The target is a phosphotyrosine protein phosphatase I domain-containing protein from a Candidatus Woesearchaeota archaeon, and the binder is a helical minibinder of 84 residues.

Target sequence: MKTIEIICSANHDRSPVGELFVKQHIELRGIQGYRVLSSGTFLHDFRTGNVPIKSAIFYMRLASDLGLLSAKERKDVEALDEASESDLVKRAYLIANDKLLSLARYQKAIAMQELGFHPGGLKPQSDQTQLQENVAAIWCMTNKHVRAVQELYGQGAPPIMLLDERADIQDPYCLGVQVYKEVIGQIWSAVQNRMREF

Starting binder: KSLFEELLDYVAEGDEKSVLSALKEISESDEELTPGMKKIILDILKRGKKDLIKAIENLGFSEEEKKEYKSTIESFEIEALANQ

Backbone model:
């Protein structure tokens, strides 16, 4: 049993969709001998709030600009900047990011539905990228992901490539249904191209 | 998890019965709806009103329940006009 793995940062918006599309392709064609999974190189840090302070502030501002924060939460977020105590920023980020995660799930599902894809097959839980045995291919959303995975495996790494050989696949996180549709469509096309050689 | 977050989950799952129930609970709740949450609810309705109305007619609700769900949808739409 050989592994095909799809990789992005948080394993929330991009790589689970890629995993689903590869699984569907394999099932439809009756391809045997492959296990398909997805993971995120930055999931643990994203989930725990161990992110660069600039990133935490960006996501707090995003949640505020999208109107997802209560009046109290907005006031707390607006008082924070890059000079603020890191634990205060981390806690505010985690609160704001919980709102963003719910919105992201909605935007992704609607985008999939409008493109004619069934969203019900997406895995229920995100996974941190880990070393795998018997890897046939690792397909990454961006060159940053390719480099991170190459560093993780070191010498003797399996084939690690961009999913879309022509371009990075942008992070659509909470950027709207239309951006999710563009990203999901790009992932779909890239999976079809990759699977032609299987 | 808030009523709003539950609504988003039900929409993502395509569970129209739960979407209708969540919208009604939100309309009856003291839970604060921010302007952004209201905008998202309106987007949900804009995209899915046809399917929600179809679900109201076809899921075996009583006539009283049908009236309540339709009134709930209308109340969110009226609120949108007041915010323009």
């Amino acid at each position: 049993m050989k592994t095909i793995e799809i990789i992005c940062s948080a394993n929330h918006d991009r790589s689970p969709v890629g995993e689903l599309f590869v699984k569907q392709h394999i099932e439809l064609r009756g391809i045997q001998g492959y296990r398909v999974l997805s993971s995120g190189t930055f999931l643990h840090d994203f989930r725990t709030g161990n992110v660069p302070i600039k990133s935490a502030i960006f996501y707090m501002r995003l949640a505020s600009d999208l109107g997802l924060l209560s009046a109290k939460e907005r006031k707390d977020v607006e008082a924070l900047d890059e000079a603020s105590e890191s634990d205060l920023v981390k806690r505010a980020y985690l609160i704001a990011n919980d709102k963003l995660l719910s919105l992201a799930r909605y935007q992704k599902a609607i985008a999939m539905q409008e493109l004619g894809f069934h969203p019900g097959g997406l895995k229920p839980q995100s996974d941190q990228t880990q070393l795998q045995e018997n890897v046939a291919a690792i397909w990454c959303m961006t060159n940053k992901h390719v480099r991170a995975v190459q560093e993780l495996y070191g010498q003797g790494a399996p084939p690690i490539m961009l999913l879309d050989e022509r371009a990075d696949i942008q992070d659509p996180y909470c950027l709207g249904v239309q951006v999710y549709k563009e990203v999901i469509g790009q992932i779909w096309s890239a999976v079809q191209n990759r699977m032609r050689e299987f | 998890k808030s009523l709003f977050e539950e609504l988003l989950d039900y929409v993502a799952e395509g569970d129209e019965k739960s979407v209708l129930s969540a919208l009604k609970e939100i309309s009856e709740s003291d839970e604060e709806l921010t302007p952004g949450m209201k905008k998202i609810i309106l987007d949900i309705l804009k995209r899915g009103k046809k399917d929600l109305i179809k679900a109201i007619e076809n899921l075996g609700f009583s006539e009283e329940e049908k009236k309540e769900y339709k009134s709930t949808i209308e109340s969110f739409e009226i609120e949108a006009l007041a915010n323009q």

The site centres on a target helix that offers hydrophobic surface at Leu103, Tyr106 and Ile110 and charges at Arg105 and Glu114, next to a target loop carrying Gly67 and Leu68. The binder meets it mainly with helices 1 and 3. All structures and binding outcomes here are predicted, not measured. Each variant is compared with its parent, the best design so far.

## Glu32 to Asp

Does changing Glu32 to Asp reduce binding? No, predicted binding holds. This binder loop residue only grazes target Ser70 and Ala71, so little seems lost when the shorter Asp drops out of contact. The parent stays.

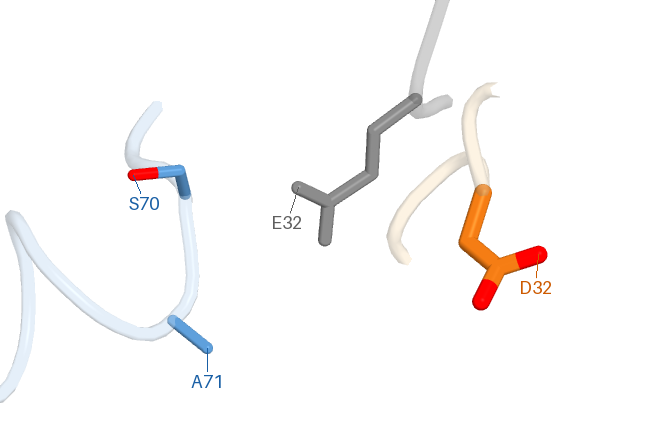
Glu32 to Asp, with the old side chain gray, the new one orange, and target Ser70 and Ala71 blue. These views use one predicted model apiece and draw its polar contacts as dashes; the text counts only contacts that most of the models share.

## Glu5 to Gln

Does Glu5 to Gln raise binding? It does, by a large predicted margin. On helix 1, Glu5 merely brushes target Asp98, Lys99 and Ser102. Gln hydrogen bonds to target Asp98, including its backbone, and to target Ser102, while resting against target Lys99 and Ser102. The likely reason is that an amide can donate hydrogen bonds, which a carboxylate cannot, and brings no negative charge toward the aspartate. This variant becomes the parent.

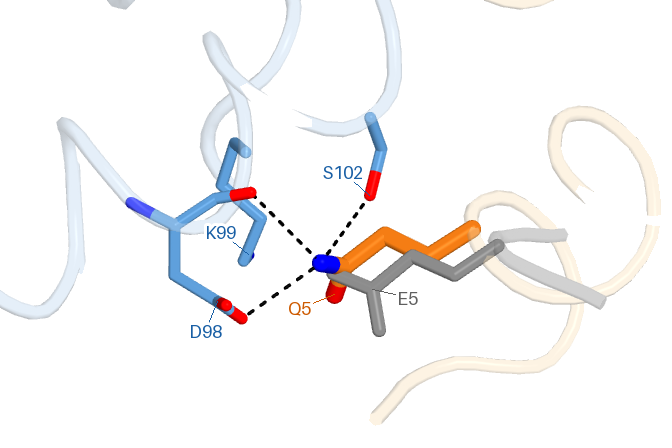
Glu5 to Gln, beside target Asp98, Lys99 and Ser102.

## Met37, Ile40 and Ile44

Which binds more strongly, the parent or a variant with Met37 to Val, Ile40 to Leu and Ile44 to Leu? The parent, the prediction says. All three sit on helix 3. Val37 gives up methionine's packing against target Leu68, Leu40 remains in marginal contact, and Leu44 still meets target Tyr106. Lost reach at position 37 is a plausible cause, though it is not tested alone.

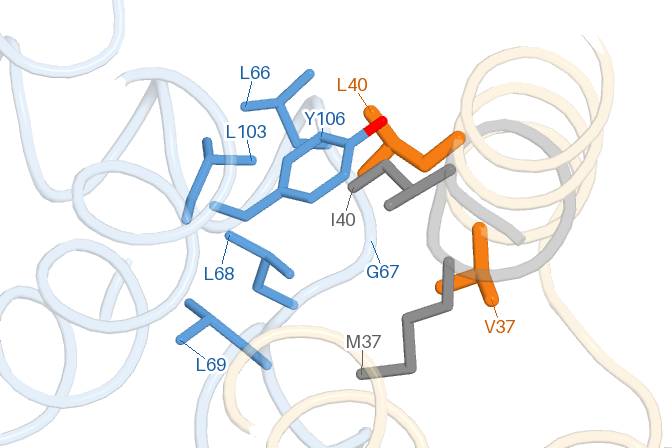
Ile40 to Leu and Met37 to Val, near target Leu66, Leu68, Leu103 and Tyr106.

## Leu8 to Val

Does Leu8 to Val reduce affinity? Yes, predicted affinity falls. From helix 1, Leu8 spans target Ser102, Leu103 and Tyr106, whereas Val reaches only the tyrosine. Gln5 also loses its hydrogen bond to target Ser102 and its packing with target Lys99. New contacts from binder Thr34 and Gly36 to the target loop apparently do not compensate.

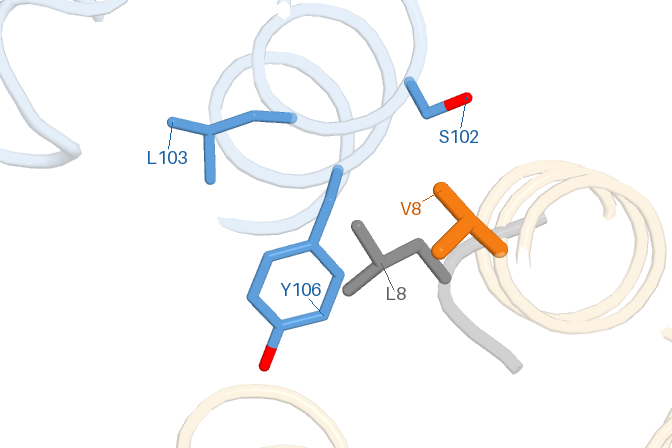
Leu8 to Val, with target Ser102, Leu103 and Tyr106.

## Asp43 to Ser

Is binding tighter, looser or the same with Asp43 to Ser? Looser, as modelled. Either side chain only skims target Tyr106 from helix 3, so the local contacts do not explain the drop. Farther away, a hydrogen bond that this parent makes from Glu32 to the backbone of target Ala71 disappears.

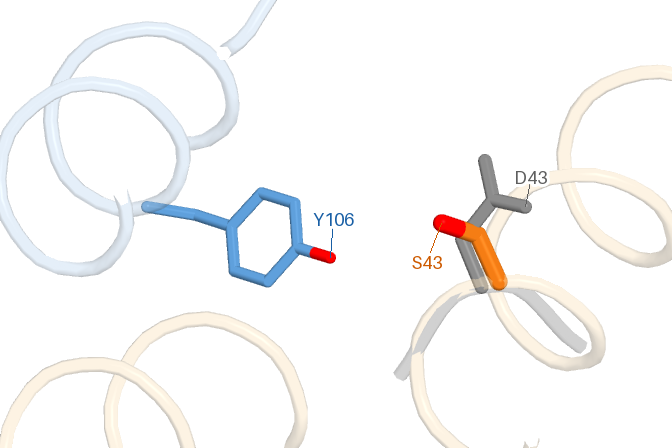
Asp43 to Ser, beside target Tyr106.

## Ile40 to Gln

Does Ile40 to Gln reduce binding? Yes, predicted binding drops sharply. Ile40 lightly touches target Leu68, Leu103 and Tyr106, and Gln lightly touches target Leu66 and Leu103. A polar amide probably suits these greasy surroundings poorly. Elsewhere, Gln5 and Glu32 lose their hydrogen bonds to the target backbone, and Arg47 comes away from target Ile110.

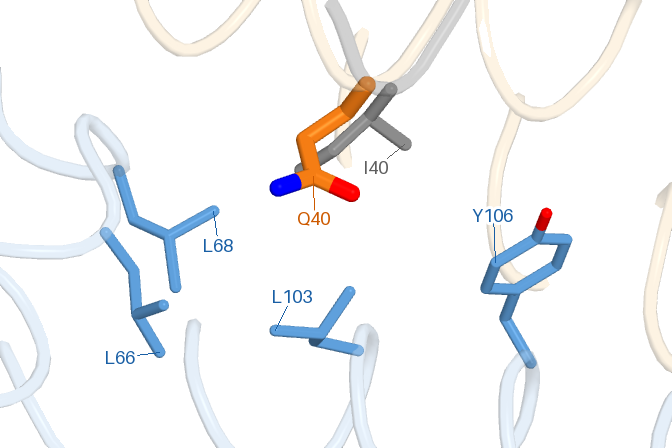
Ile40 to Gln, among target Leu66, Leu68, Leu103 and Tyr106.

## Glu32 to Tyr

Does Glu32 to Tyr raise binding? It doesn't; it greatly lowers it in the prediction. In this parent, Glu32 lies against target Ser70 and Ala71 and bonds to the latter's backbone, while Tyr makes no lasting contact. Asp lost contact harmlessly in the earlier parent, so the ring's bulk or the missing negative charge may also matter.

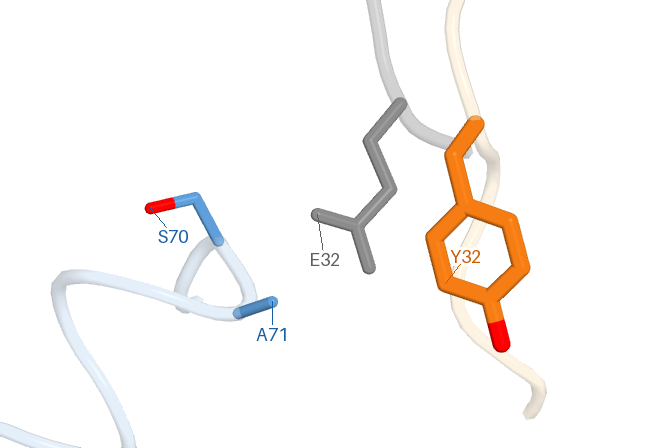
Glu32 to Tyr, near target Ser70 and Ala71.

## Ile44 to Ala

How does Ile44 to Ala rank against the parent? The parent is predicted to bind more strongly. Ala still sits against target Tyr106 and adds a hydrogen bond to it from the binder backbone, while Ile40 settles onto target Leu103. The Glu32 hydrogen bond is lost, however, and a lone methyl group may cover the tyrosine less well than Ile.

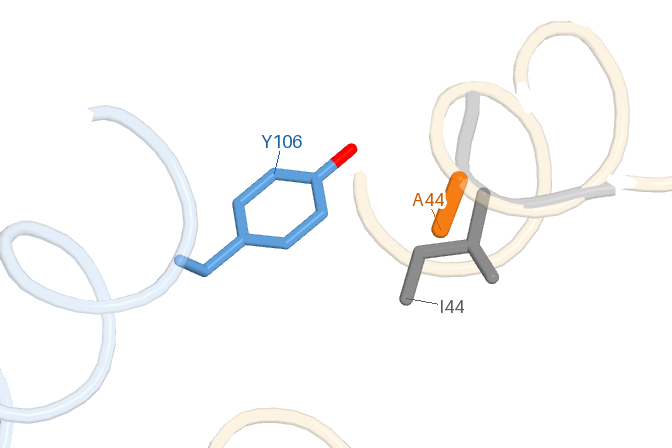
Ile44 to Ala, next to target Tyr106.

## Leu8, Glu32 and Thr34

Do Leu8 to Ile, Glu32 to Lys and Thr34 to Asp reduce affinity? Yes, computed affinity falls steeply. The binder shifts on the target, and Ile8 meets target Arg105 and Tyr106 while leaving target Ser102 and Leu103. Lys32 finds no stable partner. In the same loop, Asp34 trades threonine's hydrogen bond to the backbone of target Gly67 for a salt bridge with target Lys99. Gln5 loses its bonds to target Asp98, which probably hurts, but no single change can be blamed.

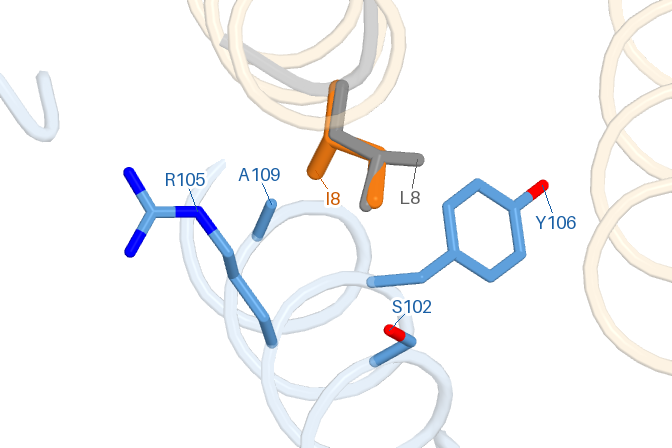
Leu8 to Ile, with the old binder laid onto the new pose, near target Ser102, Arg105, Tyr106 and Ala109.

## Asp9, Val11 and Arg47

What is the verdict on Asp9 to Glu, Val11 to Leu and Arg47 to Thr: tighter, looser or the same? Looser, by prediction. On helix 1, Glu9 keeps the salt bridge with target Arg105 and adds a hydrogen bond to target Ser102, and Leu11 stays on target Tyr106. On helix 3, Thr47 loses arginine's salt bridge with target Glu114 and its packing against target Ile110 and Val177. That looks the likeliest cost, though the changes come together.

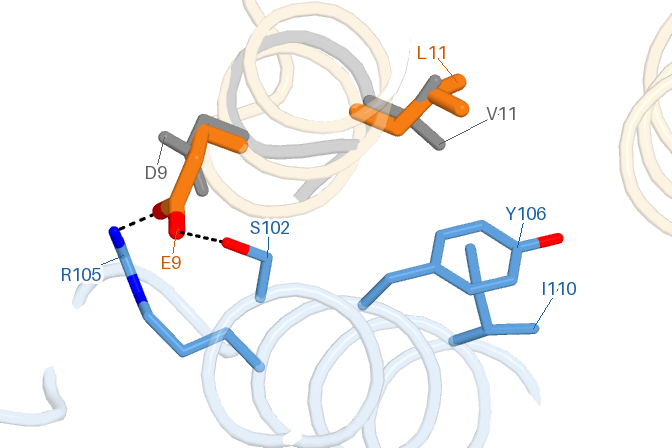
Asp9 to Glu and Val11 to Leu, with target Ser102, Arg105, Tyr106 and Ile110.

## Lys67 to Glu

Does Lys67 to Glu reduce binding? No, modelled binding is about the same. Neither side chain engages the target from this spot on helix 4, which probably explains why reversing the charge matters so little. The change is not kept.

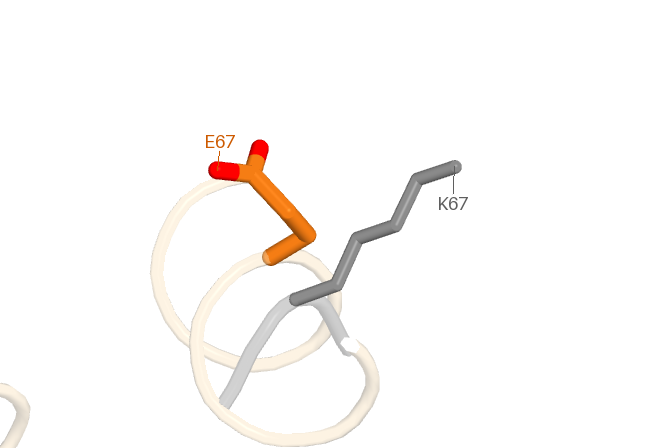
Lys67 to Glu, with no target residue close enough to draw.

## Phe4, Gln5 and Ile44

Do Phe4 to Met, Gln5 to Gly and Ile44 to Leu raise binding? They don't; predicted binding is far weaker. Met4 loses phenylalanine's faint contact with target Leu68, Gly5 gives up the hydrogen bonds to target Asp98 and Ser102, and Leu44 only grazes target Tyr106. Removing Gln5 plausibly explains much of this, given its earlier effect alone, and glycine also tends to destabilize helices.

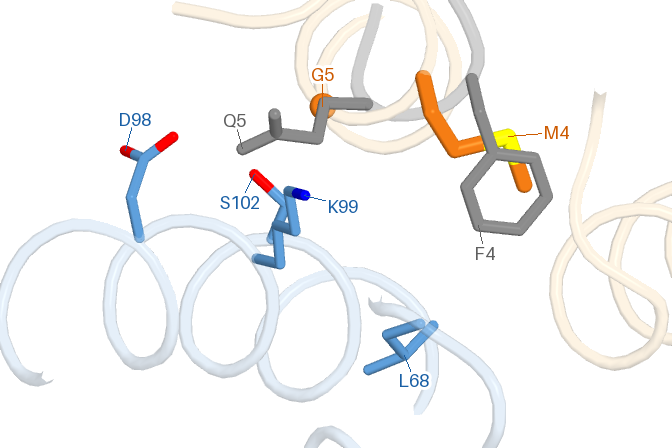
Gln5 to Gly and Phe4 to Met, near target Leu68, Asp98, Lys99 and Ser102.

## Ser18 to Lys

Which binds more strongly, Ser18 to Lys or the parent? Neither; they look equivalent in the prediction. This helix 2 position makes no lasting target contact before or after. Binder Ala12 loses its packing against target Arg105 at no evident cost, and the parent stays.

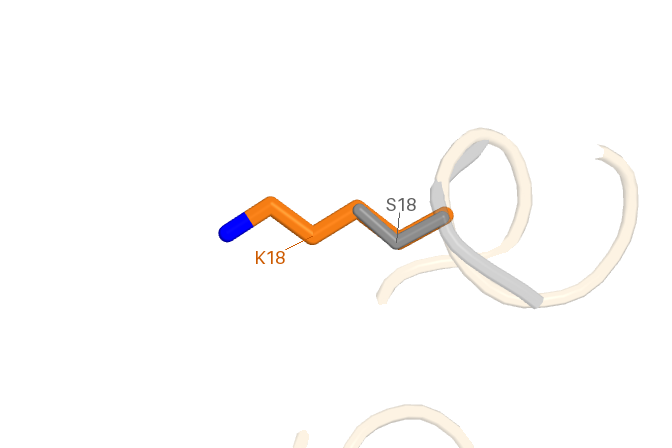
Ser18 to Lys, with no target residue near enough to show.

## Val11, Glu13 and Ile44

Do Val11 to Trp, Glu13 to Asp and Ile44 to Ala reduce affinity? No, they raise predicted affinity. Trp11 and Ala44 both lie against target Tyr106, as their predecessors did, and Asp13 on helix 1 forms a salt bridge with target Arg105 where Glu had no steady partner. Phe4 and Ile40 close onto target Leu68 and Leu103 respectively, while Glu32 loses its hydrogen bond and Arg47 leaves target Ile110.

Since Ile44 to Ala alone is unfavorable, the gain presumably depends on Trp11, Asp13 or both. The large indole may make up for the bulk removed beside the tyrosine. All three changes carry forward.

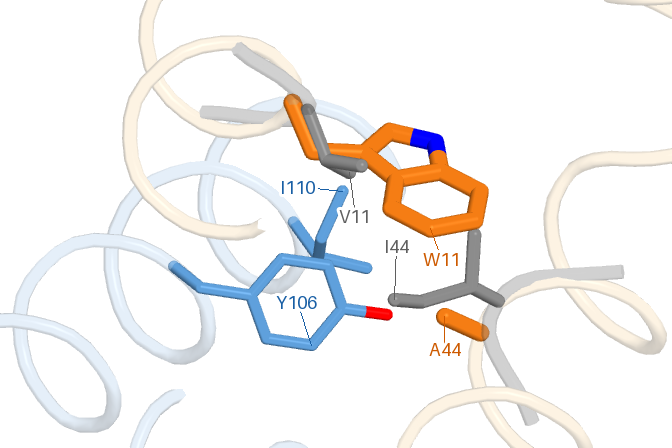
Val11 to Trp and Ile44 to Ala, with target Tyr106 and Ile110.

## Lys39, Asp51 and Phe76

Is binding tighter, looser or the same with Lys39 to Arg, Asp51 to Ser and Phe76 to Leu? Tighter, as computed. On helix 3, Arg39 just reaches target Asp65, where Lys had no stable contact. Positions 51 on helix 3 and 76 on helix 4 stay clear of the target. Charge attraction may help, but so faint a contact hardly explains the gain. All three changes are kept.

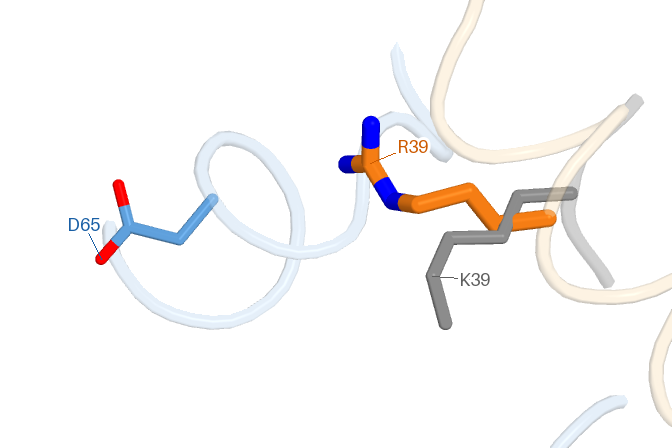
Lys39 to Arg, near target Asp65.

## What this target wants

That last variant is the best overall, with a confidently modelled interface and far stronger predicted binding than the start. It carries Glu5 to Gln, Val11 to Trp, Glu13 to Asp, Lys39 to Arg, Ile44 to Ala, Asp51 to Ser and Phe76 to Leu.

Final binder: KSLFQELLDYWADGDEKSVLSALKEISESDEELTPGMKRIILDALKRGKKSLIKAIENLGFSEEEKKEYKSTIESLEIEALANQ

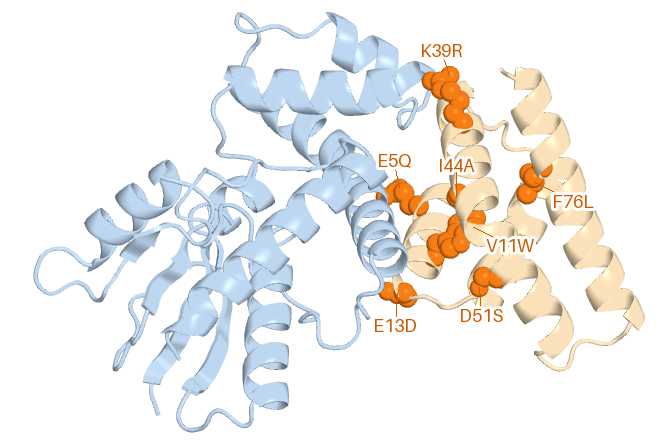
The final complex, with the target pale blue, the binder pale orange, and side chains that differ from the start as orange spheres.

The predictions favor a hydrophobic centre. Leu8, Trp11 and Ala44 gather around target Tyr106, Ile40 meets target Leu103, and Phe4 and Met37 cover target Leu68.

Around that centre they favor matched polar partners, most clearly a neutral amide at position 5 for target Asp98. Acids at positions 9 and 13 pair with target Arg105, Thr34 bonds to the backbone of target Gly67, and the long, basic Arg47 reaches target Glu114.

They disfavor a shorter side chain at position 8, a polar one at 40, Tyr at 32, Ser at 43, and Ala at 44 on its own. Shortening positions 5, 37 or 47 also looks risky, though that evidence comes only from combined changes.